A phenylalanine on one of the target's strands stood out at this site, which was otherwise rich in acidic side chains. The target was a bacterial Nudix hydrolase domain-containing protein, and the binder was a 73-residue minibinder that met it through its second helix and C-terminal loop.

Target sequence: MKDLTLEIAEGKLNIRVAAWIEYEDQILVSTFPDGSISLVGGRLKFSETTLEGVQREVLEETGEDFNSPVLFAIVENFFYDPIVDKHFHEFLYIYKGQIQTKASYVDDSSAAQVISWMPKSEIKLLKPDVLSDLALRSSDHVVHLVNLESR

Starting binder: NEAELLLGLAISYPTMVALIAEAIARYANGQITEEEMLEAIAAARREYYRKRRRVERRLDGLPPPEDRENPYE

Predicted structure:
């Protein structure tokens, strides 16, 4: 199934889903080869809901079911990626929920991403960094954030 | 070619099932804890889905997931 993404002359439209998973003051994160740190997640596929997308991404990246998911935040994410030389206009849907185990998921030294538990005290390392605003928020109401790095 | 990629997935699925069954059997025999069993099951599922994602991307003409250098992808 194809990612729900569009490219126009001005840049690229993405829709992403991500999981906010906490355990004992730690949050589950993905670290990429460039050292950047994000929530577990990925691009939404055509014809899936955001809930279906985040459940799929958690299963694919951790091997576990994503339990009790609730929509926690929606982020409008505006940034420039110099690697692909494009402006991105992205909608990021963040669901809060749990997984069953505490294991870190490192395949080997050649792995493209590393899934691990990060202390919430280091939340400012998350990208986009506006996500640090969520560390003290409850999931009673959907939080709306805007990251205006570049337009 | 597509047929070789799909055959690789067809072999990988029963491998995952066998690893899950082994973890359950070892737990039932008192060789591992419940937590160790659940971690082994998750690892087996993650390995299968990682391979499945690579195959699906190749069939769609996309680069493998490890070429992703931006967490916003």
């Amino acid at each position: 199934m194809k990612d729900l993404t569009l490219e126009i002359a001005e840049g690229k439209l993405n829709i992403r889903v991500a999981a906010w998973i906490e355990y004992e003051d730690q949050i589950l994160v993905s670290t990429f080869p460039d050292g950047s740190i994000s929530l577990v997640g990925g691009r939404l596929k055509f014809s899936e809901t955001t809930l279906e997308g985040v459940q799929r991404e958690v299963l694919e990246e951790t091997g576990e079911d994503f339990n009790s998911p609730v929509l926690f935040a929606i982020v409008e994410n505006f940034f420039y990626d110099p690697i692909v030389d494009k402006h991105f206009h992205e909608f990021l849907y963040i669901y809060k929920g749990q997984i069953q185990t505490k294991a870190s998921y490192v395949d080997d030294s050649s792995a493209a991403q590393v899934i691990s538990w990060m202390p919430k005290s280091e939340i400012k390392l998350l990208k986009p960094d506006v996500l640090s605003d969520l560390a003290l928020r409850s999931s009673d109401h959907v939080v709306h954030l805007v990251n205006l790095e570049s337009r | 070619n597509e047929a070789e990629l799909l055959l690789g997935l067809a072999i990988s699925y029963p491998t995952m099932v066998a690893l899950i069954a082994e973890a359950i059997a070892r737990y039932a025999n008192g060789q591992i804890t419940e937590e160790e069993m659940l971690e082994a099951i998750a690892a087996a599922r993650r390995e299968y889905y990682r391979k499945r994602r690579r195959v699906e991307r190749r069939l769609d003409g996309l680069p493998p997931p490890e070429d992703r250098e931006n967490p916003y992808e």

All structures and binding effects here were model predictions, and experiments might show otherwise. Each design added binder mutations to the parent sequence, the best so far, which changed only where stated.

## Design 1: R57→Q/E66→L

Helix residue R57 sat near the like-charged target R43, while loop residue E66 grazed target A112. Predicted affinity after both mutations fell below the parent's. No reliable pose emerged, leaving the cause unexplained.

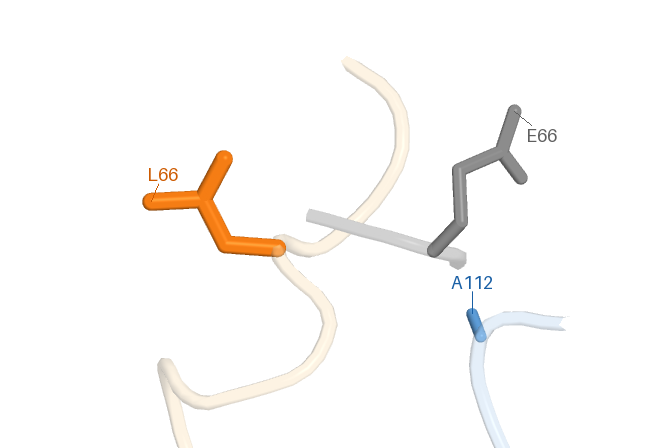
E66→L near target A112, overlaid on the parent's pose, with the old side chain gray, the new one orange and target residues blue. Each close-up shows one of several predicted models, with close polar atoms joined by dashes; only those that persist from model to model count as bonds in the text.

## Design 2: R45→Q/P65→A

Helix residue R45 hydrogen-bonded to the backbone of target G63 and paired with target D65; loop residue P65 had no lasting contact. With these mutations, modelled association deteriorated sharply. The binder had no dependable placement. Glutamine cannot form that salt bridge, though losing proline may also have loosened the loop.

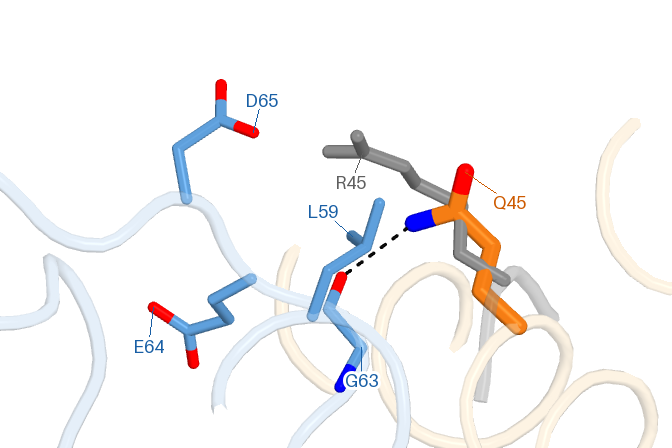
R45→Q with target L59, G63, E64 and D65.

## Design 3: R68→D

In the loop, R68 lay against target F32, paired with target E61 and hydrogen-bonded to target Q113. The prediction was that aspartate greatly weakened binding. The pose became uncertain, plausibly because a short acid replaced a long cation near a target glutamate.

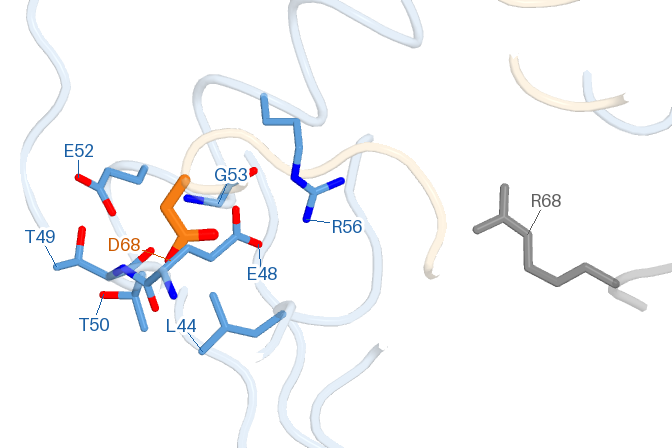
R68→D overlaid on the parent's pose, with target residues including L44, E48, E52 and R56.

## Design 4: E39→Y

Helix residue E39 rested against target T101 and A103. When evaluated computationally, tyrosine helped binding, and this became the parent sequence. Y39 contacted target A103 and Y105, while the binder's E73 gained a backbone hydrogen bond to target R43. Removing a negative charge facing this acidic surface may have been the benefit.

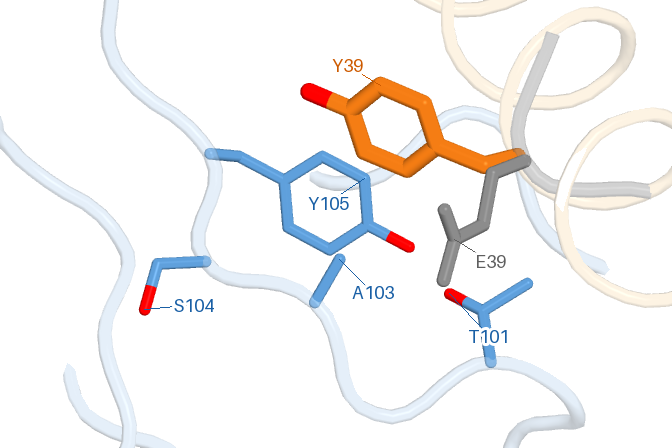
E39→Y with target T101, A103, S104 and Y105.

## Design 5: L38→I/Y72→D

Helix residue L38 touched target Q100. Loop residue Y72 lay against target F79 and E90, its backbone bonded to target N14. Under this variant, interaction was predicted to be disfavored. I38 kept its contact, but D72 held none and the pose shifted. I suspected the missing ring, although the mutations were not separated.

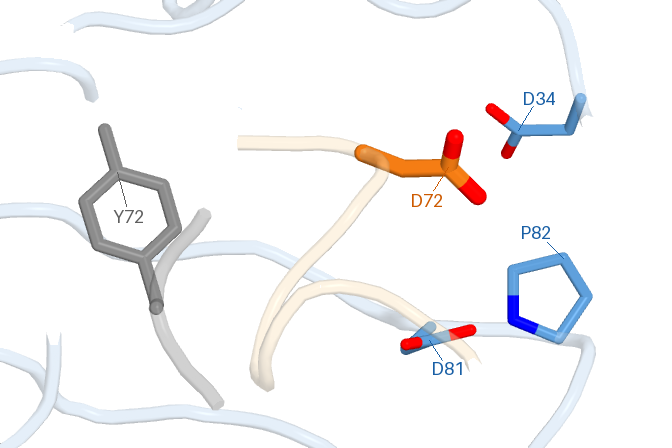
Y72→D with target D34, D81 and P82, the old binder overlaid on the new pose.

## Design 6: E69→K/E73→Q

In the loop, E69 brushed target D34 and I83, and the backbone of E73 bonded to target R43. Computed affinity rose above the parent's, so both mutations were carried forward. K69 made a backbone-to-backbone hydrogen bond with target D34, and both new residues contacted target I83. Shedding two acids probably eased repulsion, but neither could be credited alone.

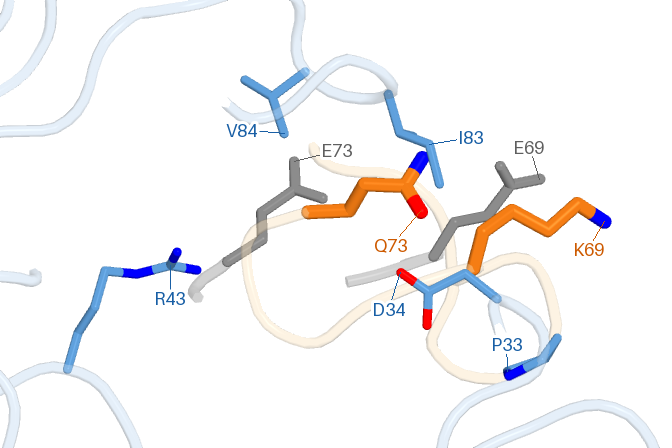
E69→K/E73→Q with target P33, D34, R43, I83 and V84.

## Design 7: A42→G/E47→D

On the helix, A42 sat against target G63, while E47 had no persistent partner. Modelled association deteriorated with this pair. G42 only skimmed target T62 and G63, and D47 remained unengaged. Both replacements favor helices less, which may have compounded the lost packing.

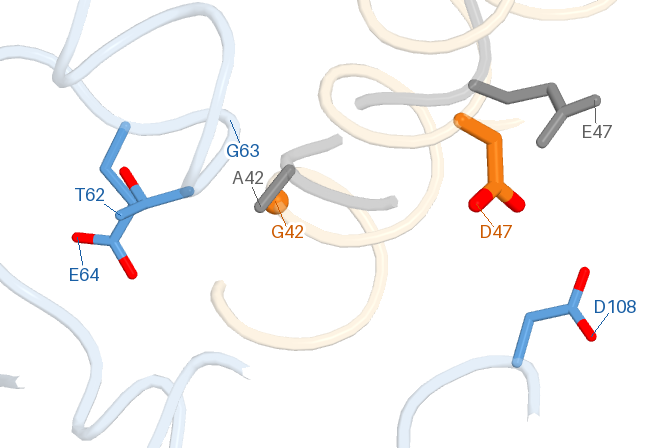
A42→G/E47→D with target T62, G63, E64 and D108.

## Design 8: L38→I/E66→F

L38 contacted target Q100, and E66 lightly touched target A111 and A112. The expectation from modelling was weaker binding. I38 still reached target Q100, but F66 found no stable partner. Salt bridges rearranged along the helix, with no clear explanation for the decline.

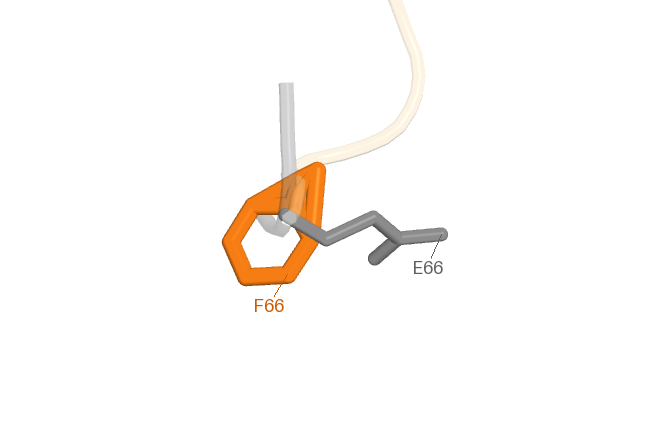
E66→F, the old binder overlaid on the new pose, with no target residue close enough to draw.

## Design 9: Y72→R

Y72 nestled against target R16, F79 and F88, its backbone bonded to target R43. Arginine hurt binding in the computed evaluation. It retained target F79 and R43 and paired with target E149, but lost target R16 and F88. A salt bridge apparently could not replace the ring's fit.

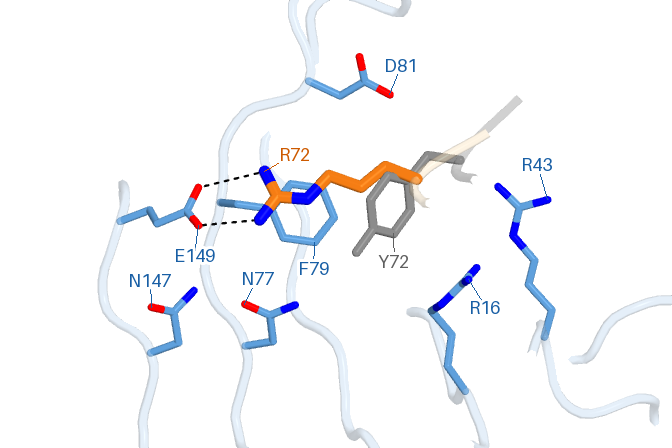
Y72→R with target residues including R16, R43, F79 and E149.

## Design 10: Y39→Q

Y39 now lay against target T101 and A103. Under the glutamine variant, predicted interaction was essentially unaffected, and tyrosine stayed. Q39 kept only target T101, suggesting that the earlier gain owed more to removing glutamate than to adding a ring.

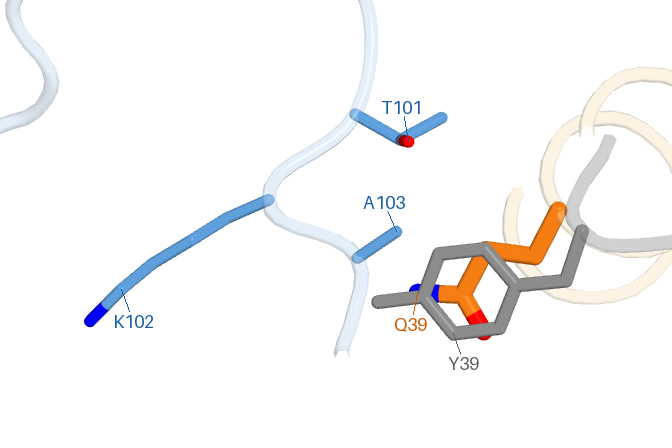
Y39→Q with target T101, K102 and A103.

## Design 11: R50→H/P65→M

Helix residue R50 paired with target D108, while P65 grazed target A112. Predicted affinity ended below the parent's. H50 hydrogen-bonded to the backbone of target E60, M65 made only glancing contacts, and the binder's N70 and Q73 lost target I83. Either the reduced positive charge or a floppier loop could have been responsible.

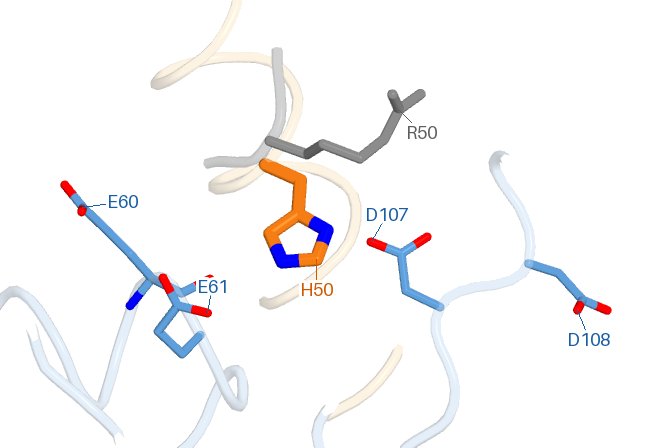
R50→H with target E60, E61, D107 and D108.

## Design 12: Y39→A/N70→S

Y39 contacted target T101 and A103. Loop residue N70 touched target D34 and I83 and hydrogen-bonded to target D81. Modelled association held, and neither mutation was adopted. A39 scarcely reached its neighbors, again suggesting that bulk there was optional, while S70 preserved the contacts with target D81 and I83.

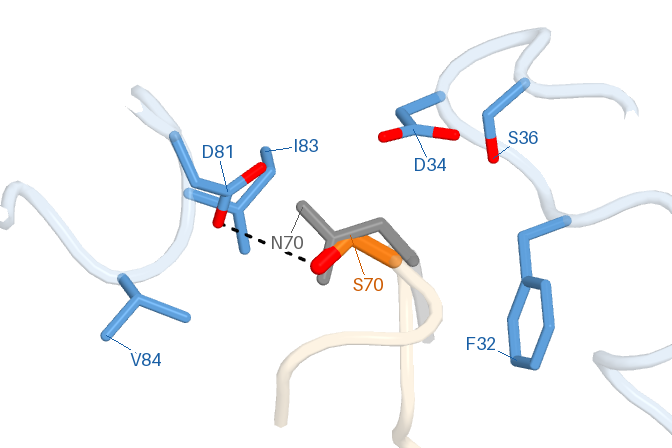
N70→S with target residues including D34, D81 and I83.

## Design 13: Y72→F

The parent's Y72 packed against target R16, F79 and F88. Phenylalanine was predicted to weaken binding. It kept target R16 and F79 but lost target F88, and its backbone bond switched from target R43 to N14. The hydroxyl may have helped seat the ring in this partly polar patch.

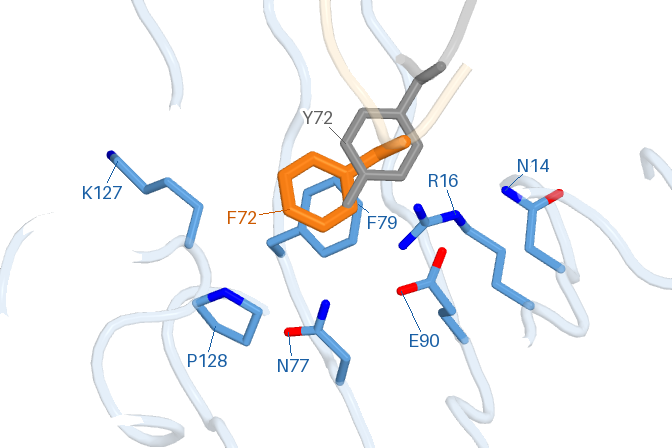
Y72→F with target residues including N14, R16, F79 and E90.

## Design 14: R45→S/R53→Q

R45 engaged target L59, G63 and D65, while R53, further along the helix, paired with target E57, E60 and E61. Evaluated together, the mutations severely hurt predicted binding. No trustworthy pose remained, probably because two cations facing the acidic stretch disappeared at once.

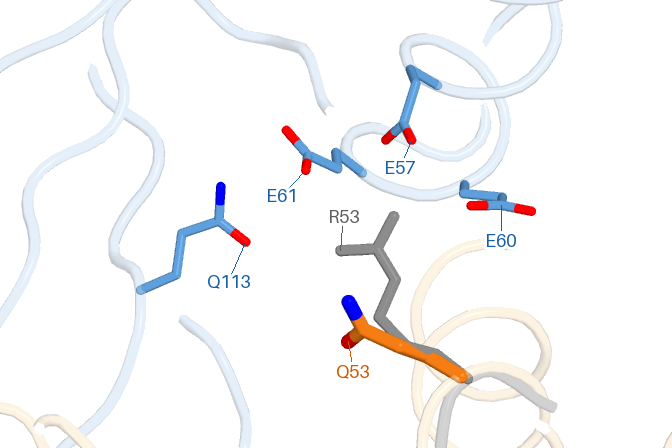
R53→Q overlaid on the parent's pose, with target E57, E60, E61 and Q113.

## Design 15: N70→S

N70 bonded to target D81 and touched target D34 and I83. Under this single mutation, modelled interaction was about unchanged, so asparagine remained. Serine kept target D81 and I83, implying that a small hydrogen-bonding side chain sufficed.

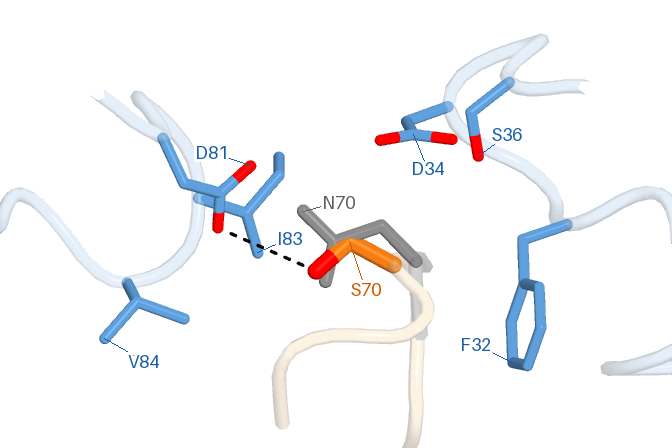
N70→S alone, with target residues including D34, D81 and I83.

## Design 16: A42→I/P71→I

Helix residue A42 touched target G63, and loop residue P71 rested on target F32. Predicted affinity exceeded the parent's, making this the new parent sequence. I42 reached target E64 and T101, I71 contacted target R16 and F32, and the binder's P65 gained a backbone bond with target A112. Larger nonpolar side chains probably filled space better, though their separate contributions were unknown.

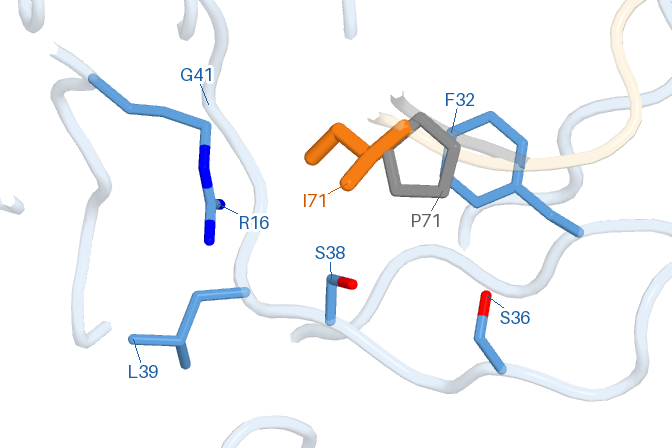
P71→I with target residues including R16, F32 and S38.

## Design 17: R26→M/Y72→R

R26, on the first helix, had no regular target contact. Y72 hydrogen-bonded to target R16 and R43 and packed against target R16, F79 and F88. Modelled association deteriorated greatly with these mutations. M26 stayed unengaged, while R72 contacted target F79, D81 and E149 but lost target R16, R43 and F88. This echoed design 9, although R26→M may have added to the loss.

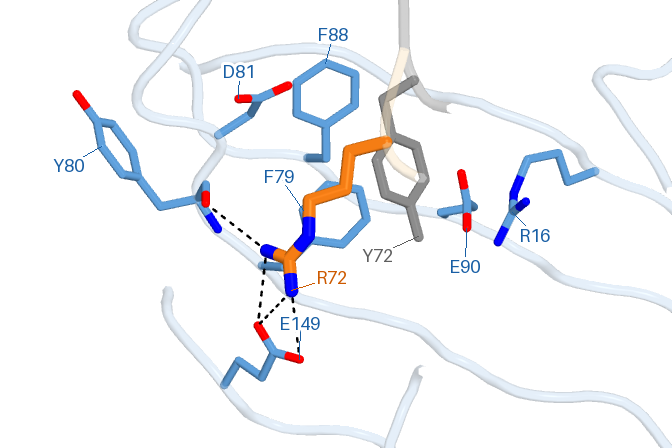
Y72→R with target residues including R16, F79, D81, F88 and E149.

## What the predictions favored

The overall best was design 16, carrying E39→Y/A42→I/E69→K/P71→I/E73→Q. It had a confidently modelled interface and far better predicted binding than the start.

Final binder: NEAELLLGLAISYPTMVALIAEAIARYANGQITEEEMLYAIIAARREYYRKRRRVERRLDGLPPPEDRKNIYQ

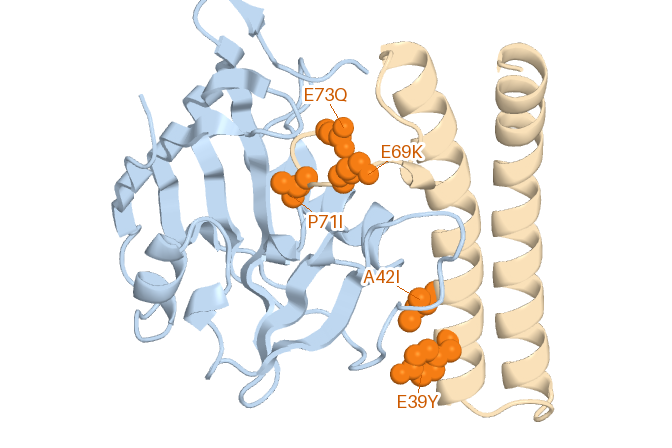
The final complex, target pale blue and binder pale orange, with mutated side chains as orange spheres.

In the binder's loop, the predictions favored tyrosine at 72, against target R16, F79 and F88; even phenylalanine fell short. They also favored R68 beside target F32, and asparagine or serine at 70 to bond with target D81. Along the helix, they favored keeping arginines at 45, 50 and 53 toward the target's acidic surface, though these were only changed in pairs of mutations.

Binder position 39 did well with uncharged residues of very different sizes. Isoleucines at 42 and 71 were favored together, as were K69 and Q73 near target I83. The choices to avoid were acids at 39 or 68 and any tested replacement of Y72. On weaker evidence from paired mutations, the predictions also argued against glycine at 42, replacing P65 and large hydrophobic residues at 66.